# Side-chain changes in a nanobody modelled against a DUF4304 domain-containing protein

The starting design is a nanobody (VHH) that lies across the strands and loops of a DUF4304 domain-containing protein from Actinomycetes. All structures and binding outcomes here are computed, and none has been tested by experiment.

Target: MTRRAPWRAPAWFARPAPRILFLRRLADCGIQIREVRVPFRRYRGGFAFAIRLDVADLPVQTITIVFSLACPESPHVYTDGPSDSPHRYSDGALCMWYPADPGERRWNRSDGAPALLGHIVAHLLREEWWRRTGEWPGCEVIHA

Starting design: EVQLVESGGGLVQAGGSLRLSCVASGIVLMFTEMAWYRQPPGNERDWVATIDDDELTYADSVKGRFTVSRDNAKNTLYLQMNSLEPEDTATYYCWDDRDKIWGQGTLVTVSS

Folding the sequences together gives this model.
Amino acid sequence: MTRRAPWRAPAWFARPAPRILFLRRLADCGIQIREVRVPFRRYRGGFAFAIRLDVADLPVQTITIVFSLACPESPHVYTDGPSDSPHRYSDGALCMWYPADPGERRWNRSDGAPALLGHIVAHLLREEWWRRTGEWPGCEVIHA
Amino acid sequence: EVQLVESGGGLVQAGGSLRLSCVASGIVLMFTEMAWYRQPPGNERDWVATIDDDELTYADSVKGRFTVSRDNAKNTLYLQMNSLEPEDTATYYCWDDRDKIWGQGTLVTVSS
């Protein structure tokens, strides 16, 4: 091995073109996008935006998506809707997958923006079902 | 679209405490510059406090007595008011600075 990089590669969203392309893919899905400020202390140097989610069987709500320098490949996702489900982090962020899940069950940047939207909608639909029934739909892994 | 709903106002004796709430929809408070204002009877609205990111600023008249906080999971902004005096009597409003939206207000009356 003859190459060593003494510097770290910038996050994918550090340059404008990848950010613009990501947002354009959401806009092509008919999604309304709003700029948000990235909280400096919490998400230093991050990339954040909000979308208006108006899909069947869900209340209309605002979803804020944040990519941070600490986790540039895995966003934090927040809502203005109810946060009382068993699959939310303590700050209200959606817990859509576990870090140990296989890559095909997690969202990866190469999956693109529409796939991220799919994960968000699916999670919110599961939450709504849980609020109605008390049961989390789909496969649950029971841990000893 | 954006709605702000204040609550928690009421009648309280001088020296007492009260906590106001502002529940938001259409925005996520963590990412929005928010403020509290108050309007004493027959007067203009006066700035009380601002939260922007984690930075809190207060009007001199309320420093040390009032505290702003935010519960991100409930999307709710709070104003804790201690050592209340009759001059604190006002309708209190939550303000979304980005969208220029007021809440409907909640009345606080401080009796002597």
């Amino acid at each position: 091995m003859t190459r060593r990089a003494p510097w770290r590669a910038p996050a994918w969203f550090a340059r404008p073109a990848p950010r613009i392309l990501f947002l354009r893919r959401l806009a092509d899905c008919g999604i309304q996008i709003r700029e948000v400020r990235v909280p400096f202390r919490r998400y230093r140097g991050g990339f954040a935006f909000a979308i208006r989610l108006d899909v069947a069987d869900l209340p209309v709500q605002t979803i804020t998506i944040v990519f941070s320098l600490a986790c540039p490949e895995s966003p934090h996702v927040y809502t203005d809707g109810p946060s009382d489900s068993p699959h939310r982090y303590s700050d209200g962020a959606l817990c859509m997958w576990y870090p140990a899940d296989p890559g095909e069950r997690r969202w990866n940047r190469s999956d693109g923006a529409p796939a991220l939207l799919g994960h968000i909608v699916a999670h919110l639909l599961r939450e709504e079902w849980w609020r109605r029934t008390g049961e989390w739909p789909g496969c649950e892994v029971i841990h000893a | 679209e954006v709605q702000l709903v204040e609550s928690g106002g009421g009648l309280v004796q001088a020296g007492g405490s009260l906590r106001l709430s502002c529940v938001a929809s259409g925005i996520v408070l963590m990412f929005t510059e928010m403020a509290w204002y108050r309007q004493p009877p027959g007067n203009e609205r006066d700035w009380v406090a601002t939260i922007d990111d984690d930075e809190l600023t207060y009007a001199d008249s309320v420093k040390g007595r009032f505290t702003v906080s935010r519960d991100n999971a409930k999307n709710t902004l709070y104003l804790q008011m201690n050592s209340l005096e009759p001059e604190d009597t006002a309708t209190y409003y939550c303000w979304d600075d980005r969208d220029k939206i007021w809440g409907q207000g909640t009345l606080v009356t401080v009796s002597s």

Numbering is sequential along each chain and follows no antibody scheme. In the nanobody's CDR1, the Gly26 backbone hydrogen-bonds to target Thr62 and Asp80, Val28 rests on target Thr79 and Asp80, and Met30 on target Tyr78. Binder Phe31 sits against target Pro39, Tyr43, Thr64, Val66 and Tyr78.

In CDR2, Asp52 forms a salt bridge with target Arg37, and Asp53 meets the target loop at Pro39 and Phe40. In CDR3, Asp99 pairs with target Arg34, while Arg98 lies near that same positive charge and hydrogen-bonds to the target's Glu35 backbone. Framework Ala73 and Asn75 contact target Ser83 and Asp80, respectively.

Each design is made from and compared with the incumbent, the best design so far.

## F31S and D53T

F31S with D53T is predicted to impair binding. Serine removes the aromatic ring that spans the target's Pro39, Val66 and Tyr78, and threonine replaces the aspartate bonded to the target's Phe40 backbone. No reliable pose emerges. Losing the ring is a plausible cause, but the changes are not separated.

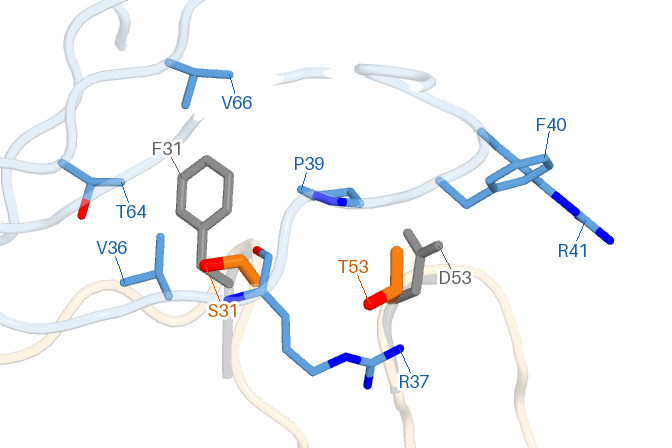
F31S and D53T laid onto the earlier pose near target Pro39, Phe40 and Val66, with old side chains gray, new ones orange and target residues blue. In every panel, a dashed line is a polar contact in that particular model; the description keeps to bonds found in a majority of the models.

## G26D, I27L and D53K

Combining G26D, I27L and D53K is also predicted to impair binding, and the pose is uncertain. Aspartate puts a negative charge where binder Gly26 approaches target Asp80, and lysine brings a positive one to an arginine-rich target loop. Either could be repulsive. Binder Ile27, here replaced by its isomer, only grazes target Thr62 and Asp80.

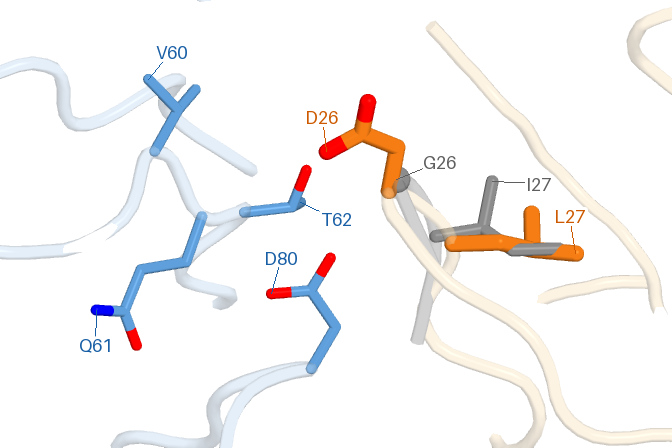
G26D and I27L laid onto the earlier pose near target Thr62 and Asp80.

## G26D and D53Q

With G26D and D53Q, the prediction is again impaired binding, without a dependable pose. A neutral residue at binder position 53 and the original Ile27 are thus not enough to rescue G26D. Glycine may suit the close backbone approach to target Asp80, although glutamine could carry its own cost.

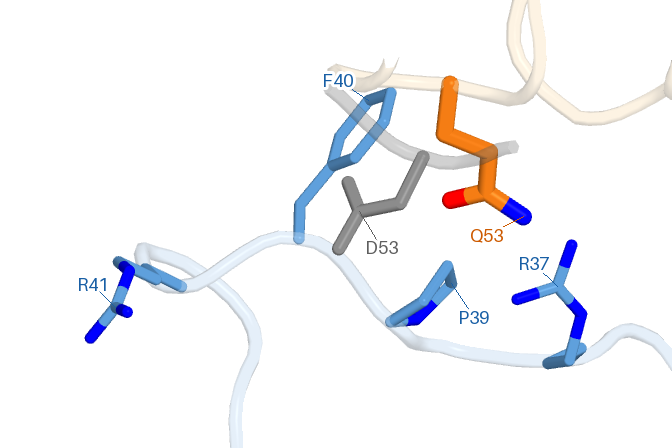
D53Q beside target Pro39, Phe40 and Arg41.

## V28F

V28F alone is predicted to impair binding. The compact valine fits against target Thr79 and Asp80, and the much larger phenylalanine may lack room there. The design cannot be placed with confidence, so crowding remains an inference.

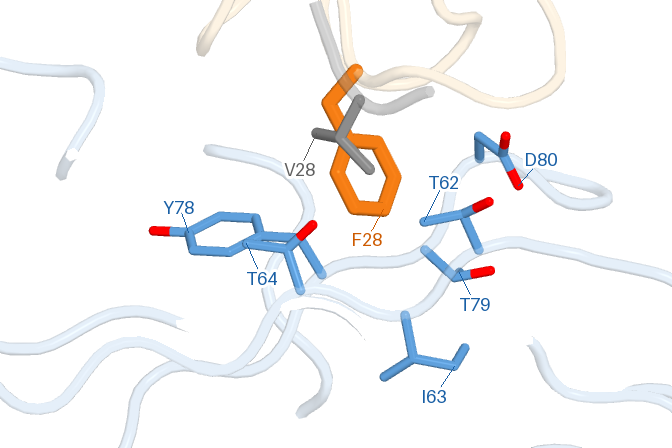
V28F near target Tyr78, Thr79 and Asp80.

## D53G

D53G is predicted to improve binding greatly. Binder Asp53 lies on target Pro39 and hydrogen-bonds to the Phe40 backbone, whereas glycine hardly reaches either. The gains appear in CDR1: Phe31 exchanges target Pro39 for Val38 and Phe40, and Val28 reaches target Tyr78. Removing the side chain may let the target loop settle against the binder's hydrophobic residues. This design becomes the incumbent.

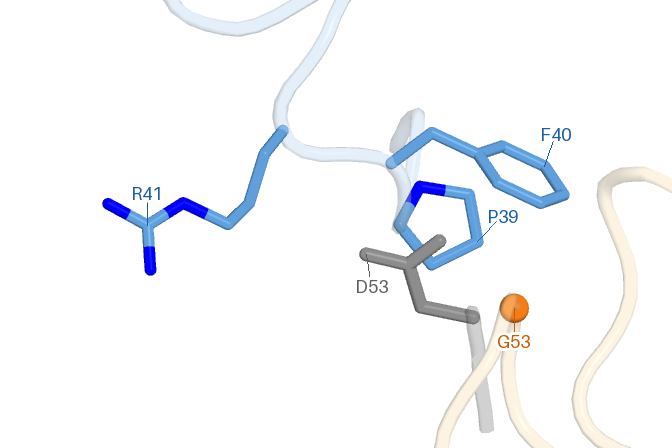
D53G beside target Pro39, Phe40 and Arg41.

## G26A, G53N and D99Q

Together, G26A, G53N and D99Q are predicted to impair binding severely, leaving no trustworthy pose. Both glycines gain side chains, one beside target Thr62 and Asp80 and the other beside target Pro39 and Phe40. Neutral glutamine also cannot keep Asp99's salt bridge to target Arg34. Any of these could contribute.

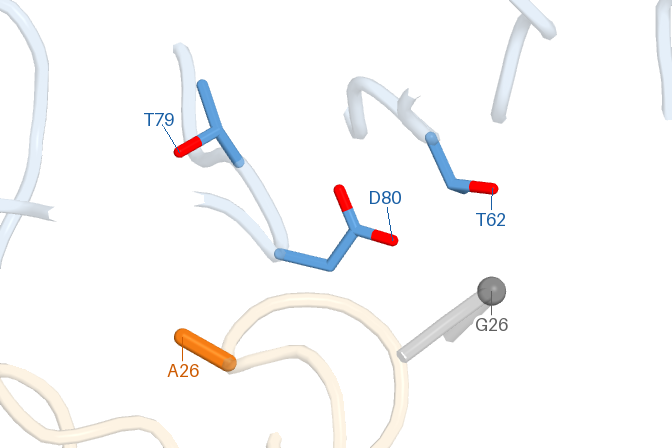
G26A laid onto the earlier pose near target Thr62, Thr79 and Asp80.

## R98D

For R98D alone, binding is predicted to be strongly impaired. Binder Arg98 lies against target Arg34, so reversing its charge looks attractive, yet no convincing pose results. The shorter aspartate may give up that packing without finding a replacement in this background.

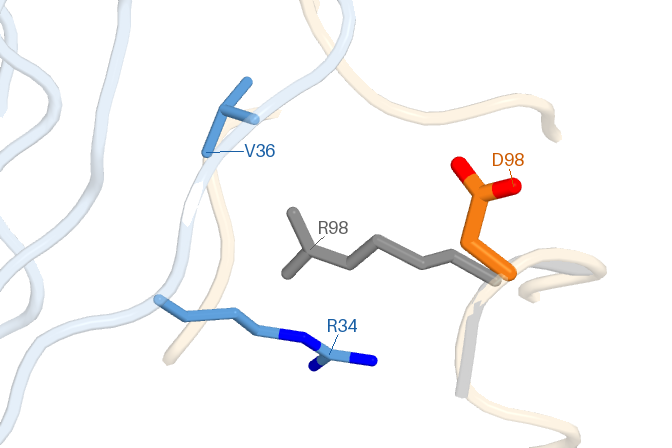
R98D laid onto the earlier pose near target Arg34 and Val36.

## T57D and R98D

Pairing T57D with R98D is predicted to impair binding greatly. Binder Asp98 forms a salt bridge with target Arg37, while position 57 makes no lasting contact as either residue. However, binder Phe31 loses target Val36 and Val38, and Ala73 loses its backbone hydrogen bond to target Ser83. These losses may outweigh the new charge pair.

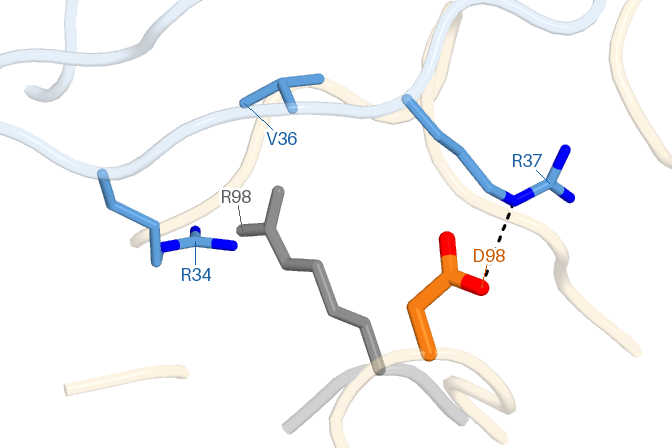
R98D near target Arg34, Val36 and Arg37.

## D54F

D54F is predicted to impair binding substantially. Binder Asp54 rests on target Phe40, and a second aromatic ring might seem a natural partner, but the pose becomes unreliable. A small acidic residue probably suits this loop better, given the target's neighbouring Arg41 and Arg42.

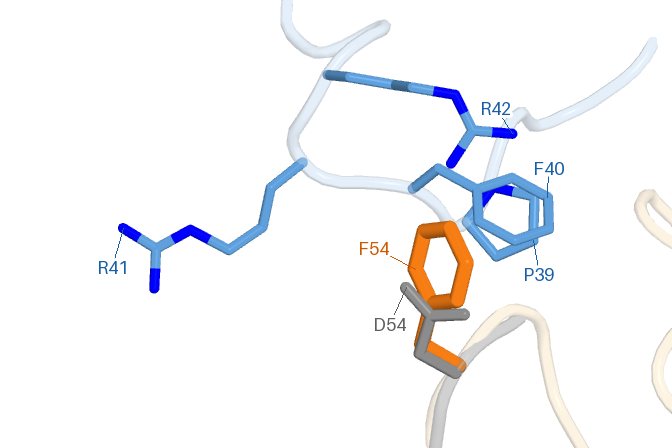
D54F laid onto the earlier pose near target Phe40, Arg41 and Arg42.

## D97K and R98D

D97K with R98D gives a large predicted impairment of binding and no well-defined pose. The pair swaps the order of two charges in CDR3. Binder Asp97 has no stable target contact to lose, and lysine there does not offset the replacement of Arg98 beside target Arg34.

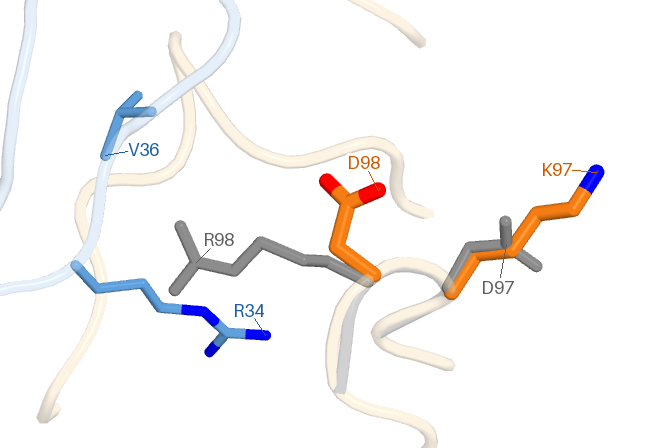
D97K and R98D laid onto the earlier pose near target Arg34 and Val36.

## T32N and R98D

T32N plus R98D is likewise predicted to impair binding severely. Binder Thr32 makes no persistent contact, and the design has no reliable pose in which to assess asparagine. The result resembles that of R98D alone and says little about T32N.

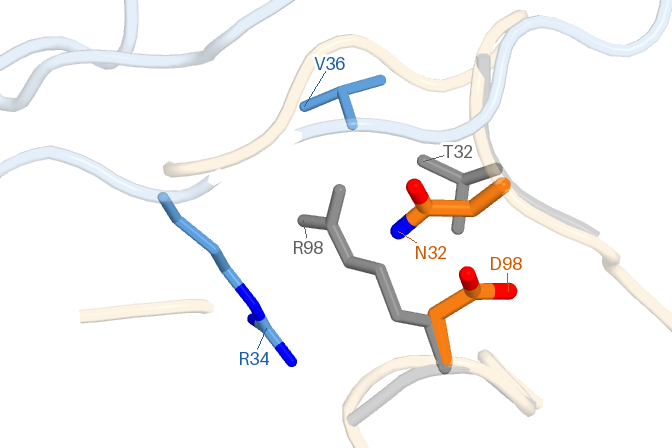
T32N and R98D laid onto the earlier pose near target Arg34 and Val36.

## T32N and L56T

T32N with L56T is predicted to improve binding. Neither position holds a steady target contact before or after. Framework Arg70 gains packing on target Phe40, while binder Phe31 loses target Val38 and Tyr43, and Arg98 stops packing against target Arg34. These shifts do not clearly explain the gain, which may be indirect. Both changes join D53G in the new incumbent.

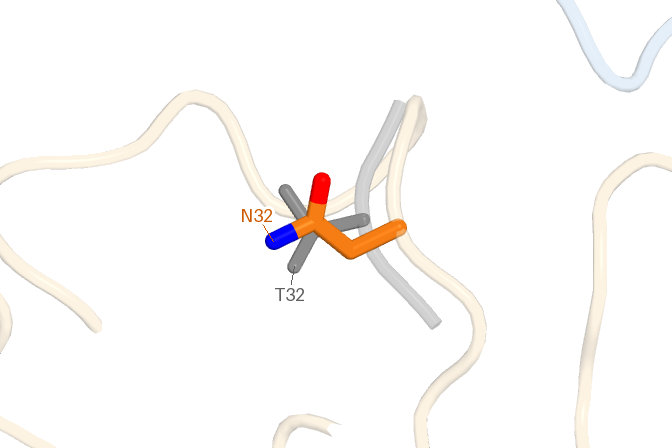
T32N, with no target residue close enough to be drawn.

## D97N

D97N is predicted to leave binding essentially unchanged. Neither the acid nor its neutral amide engages the target consistently. A salt bridge appears between binder Asp54 and target Arg42 without an evident benefit, and the incumbent stays.

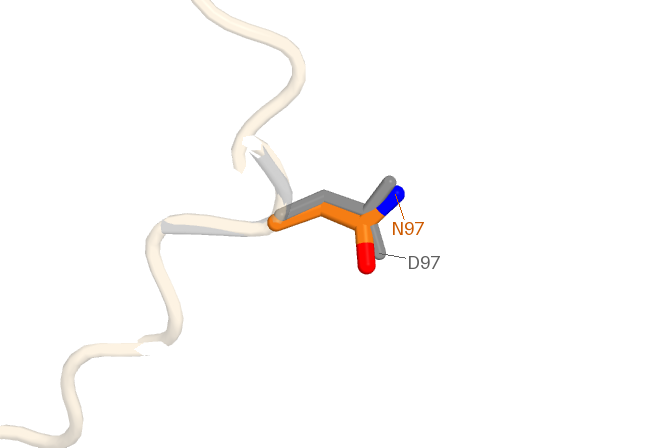
D97N, with no target residue near enough to be shown.

## T57D, D97K and R98D

The combination of T57D, D97K and R98D is predicted to improve binding. Binder Arg98, near target Arg34 and hydrogen-bonded to the Glu35 backbone, gives way to an aspartate that pairs with target Arg37. Positions 57 and 97 still have no regular target contact.

The same salt bridge formed with T57D and R98D earlier, but now Phe31 and Ala73 keep their contacts. Its value seems to depend on the surroundings, which here include Asn32, Thr56 and Lys97. No single change can be credited, and all three are carried forward.

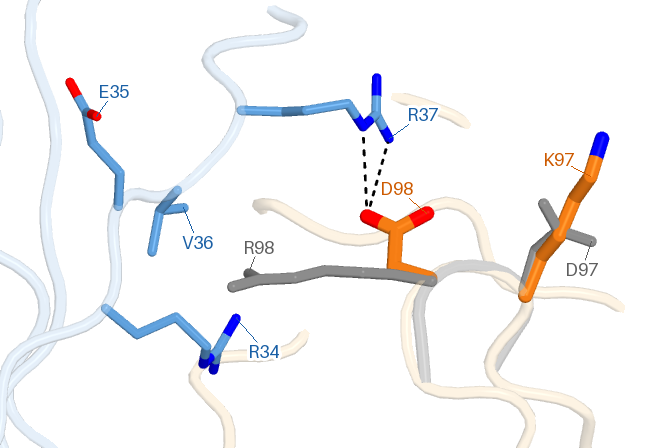
D97K and R98D near target Arg34, Glu35 and Arg37.

## V28N, N32S and G53D

V28N, N32S and G53D together are predicted to impair binding greatly. Binder Asn28 trades valine's packing on target Thr64, Tyr78 and Thr79 for a hydrogen bond to the Thr79 backbone. Position 32 only brushes target Arg37 either way.

Restored Asp53 lies on target Pro39 and Arg41 and bonds to the Arg41 backbone, which binder Asp54 releases. Binder Met30 and Phe31 both lose target Phe40, the former gaining Arg42 and the latter Pro39 and Tyr43. This partly reverses the shift seen with D53G and suggests that the new polar bonds are poor compensation for the lost packing.

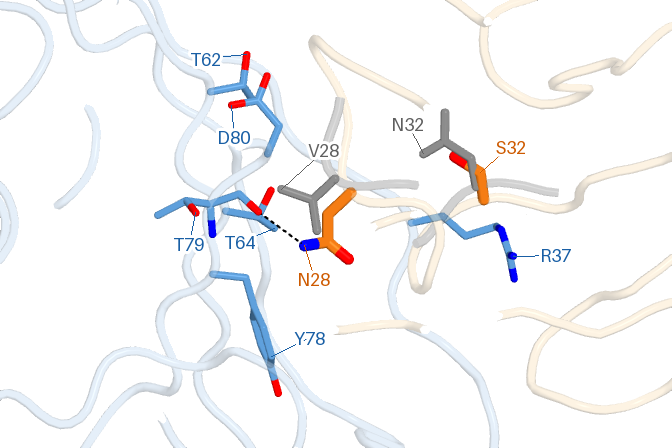
V28N and N32S with target Arg37, Thr64, Tyr78 and Thr79.

## I27M, D52S and G53E

For I27M, D52S and G53E, binding is predicted to be heavily impaired, and the pose is unresolved. Serine removes the charge paired with target Arg37, and glutamate fills the space beside target Pro39 and Phe40. Methionine replaces an isoleucine with only marginal contact. The first two are likelier causes, though none is isolated.

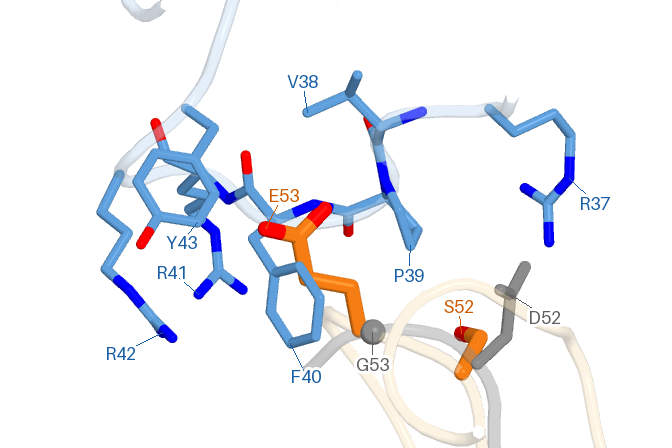
D52S and G53E laid onto the earlier pose near target Arg37, Pro39 and Phe40.

## The resulting complex

The best design overall carries T32N, D53G, L56T, T57D, D97K and R98D. Its interface is modelled with confidence, and its predicted binding is far better than that of the starting design.

Final design: EVQLVESGGGLVQAGGSLRLSCVASGIVLMFNEMAWYRQPPGNERDWVATIDGDETDYADSVKGRFTVSRDNAKNTLYLQMNSLEPEDTATYYCWDKDDKIWGQGTLVTVSS

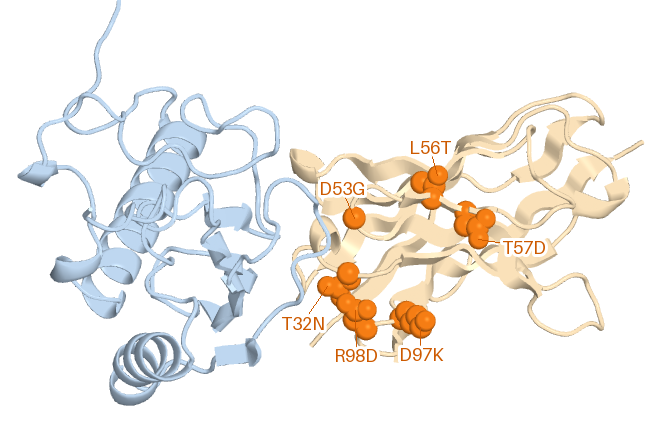
The final complex, with the target pale blue, the binder pale orange and side chains that differ from the start as orange spheres.

## What the predictions favor against this target

The predictions favor a hydrophobic CDR1 center. Binder Phe31 covers target Val36, Phe40, Thr64, Val66 and Tyr78, Met30 spans target Phe40 and Tyr78, and compact Val28 fits target Thr64, Tyr78 and Thr79. Glycine at binder position 53 appears to leave room for this packing and is the best-supported single change.

Around that center, they favor acidic binder residues: Asp52 and Asp98 pair with target Arg37, Glu55 pairs with target Arg41, and Asp54 hydrogen-bonds to the Arg41 backbone. Binder Gly26 keeps its backbone bonds to target Thr62 and Asp80, while framework Arg70, Ala73 and Asn75 meet target Phe40, Ser83 and Asp80, respectively.

They disfavor aromatic residues at binder positions 28 and 54 and a side chain at 53. Designs that replace Gly26, Phe31 or Asp52 also fare worse, though always with other changes present. Asp98 is favored only in combination with changes outside the direct interface, so a new salt bridge appears worthwhile only when the surrounding packing survives.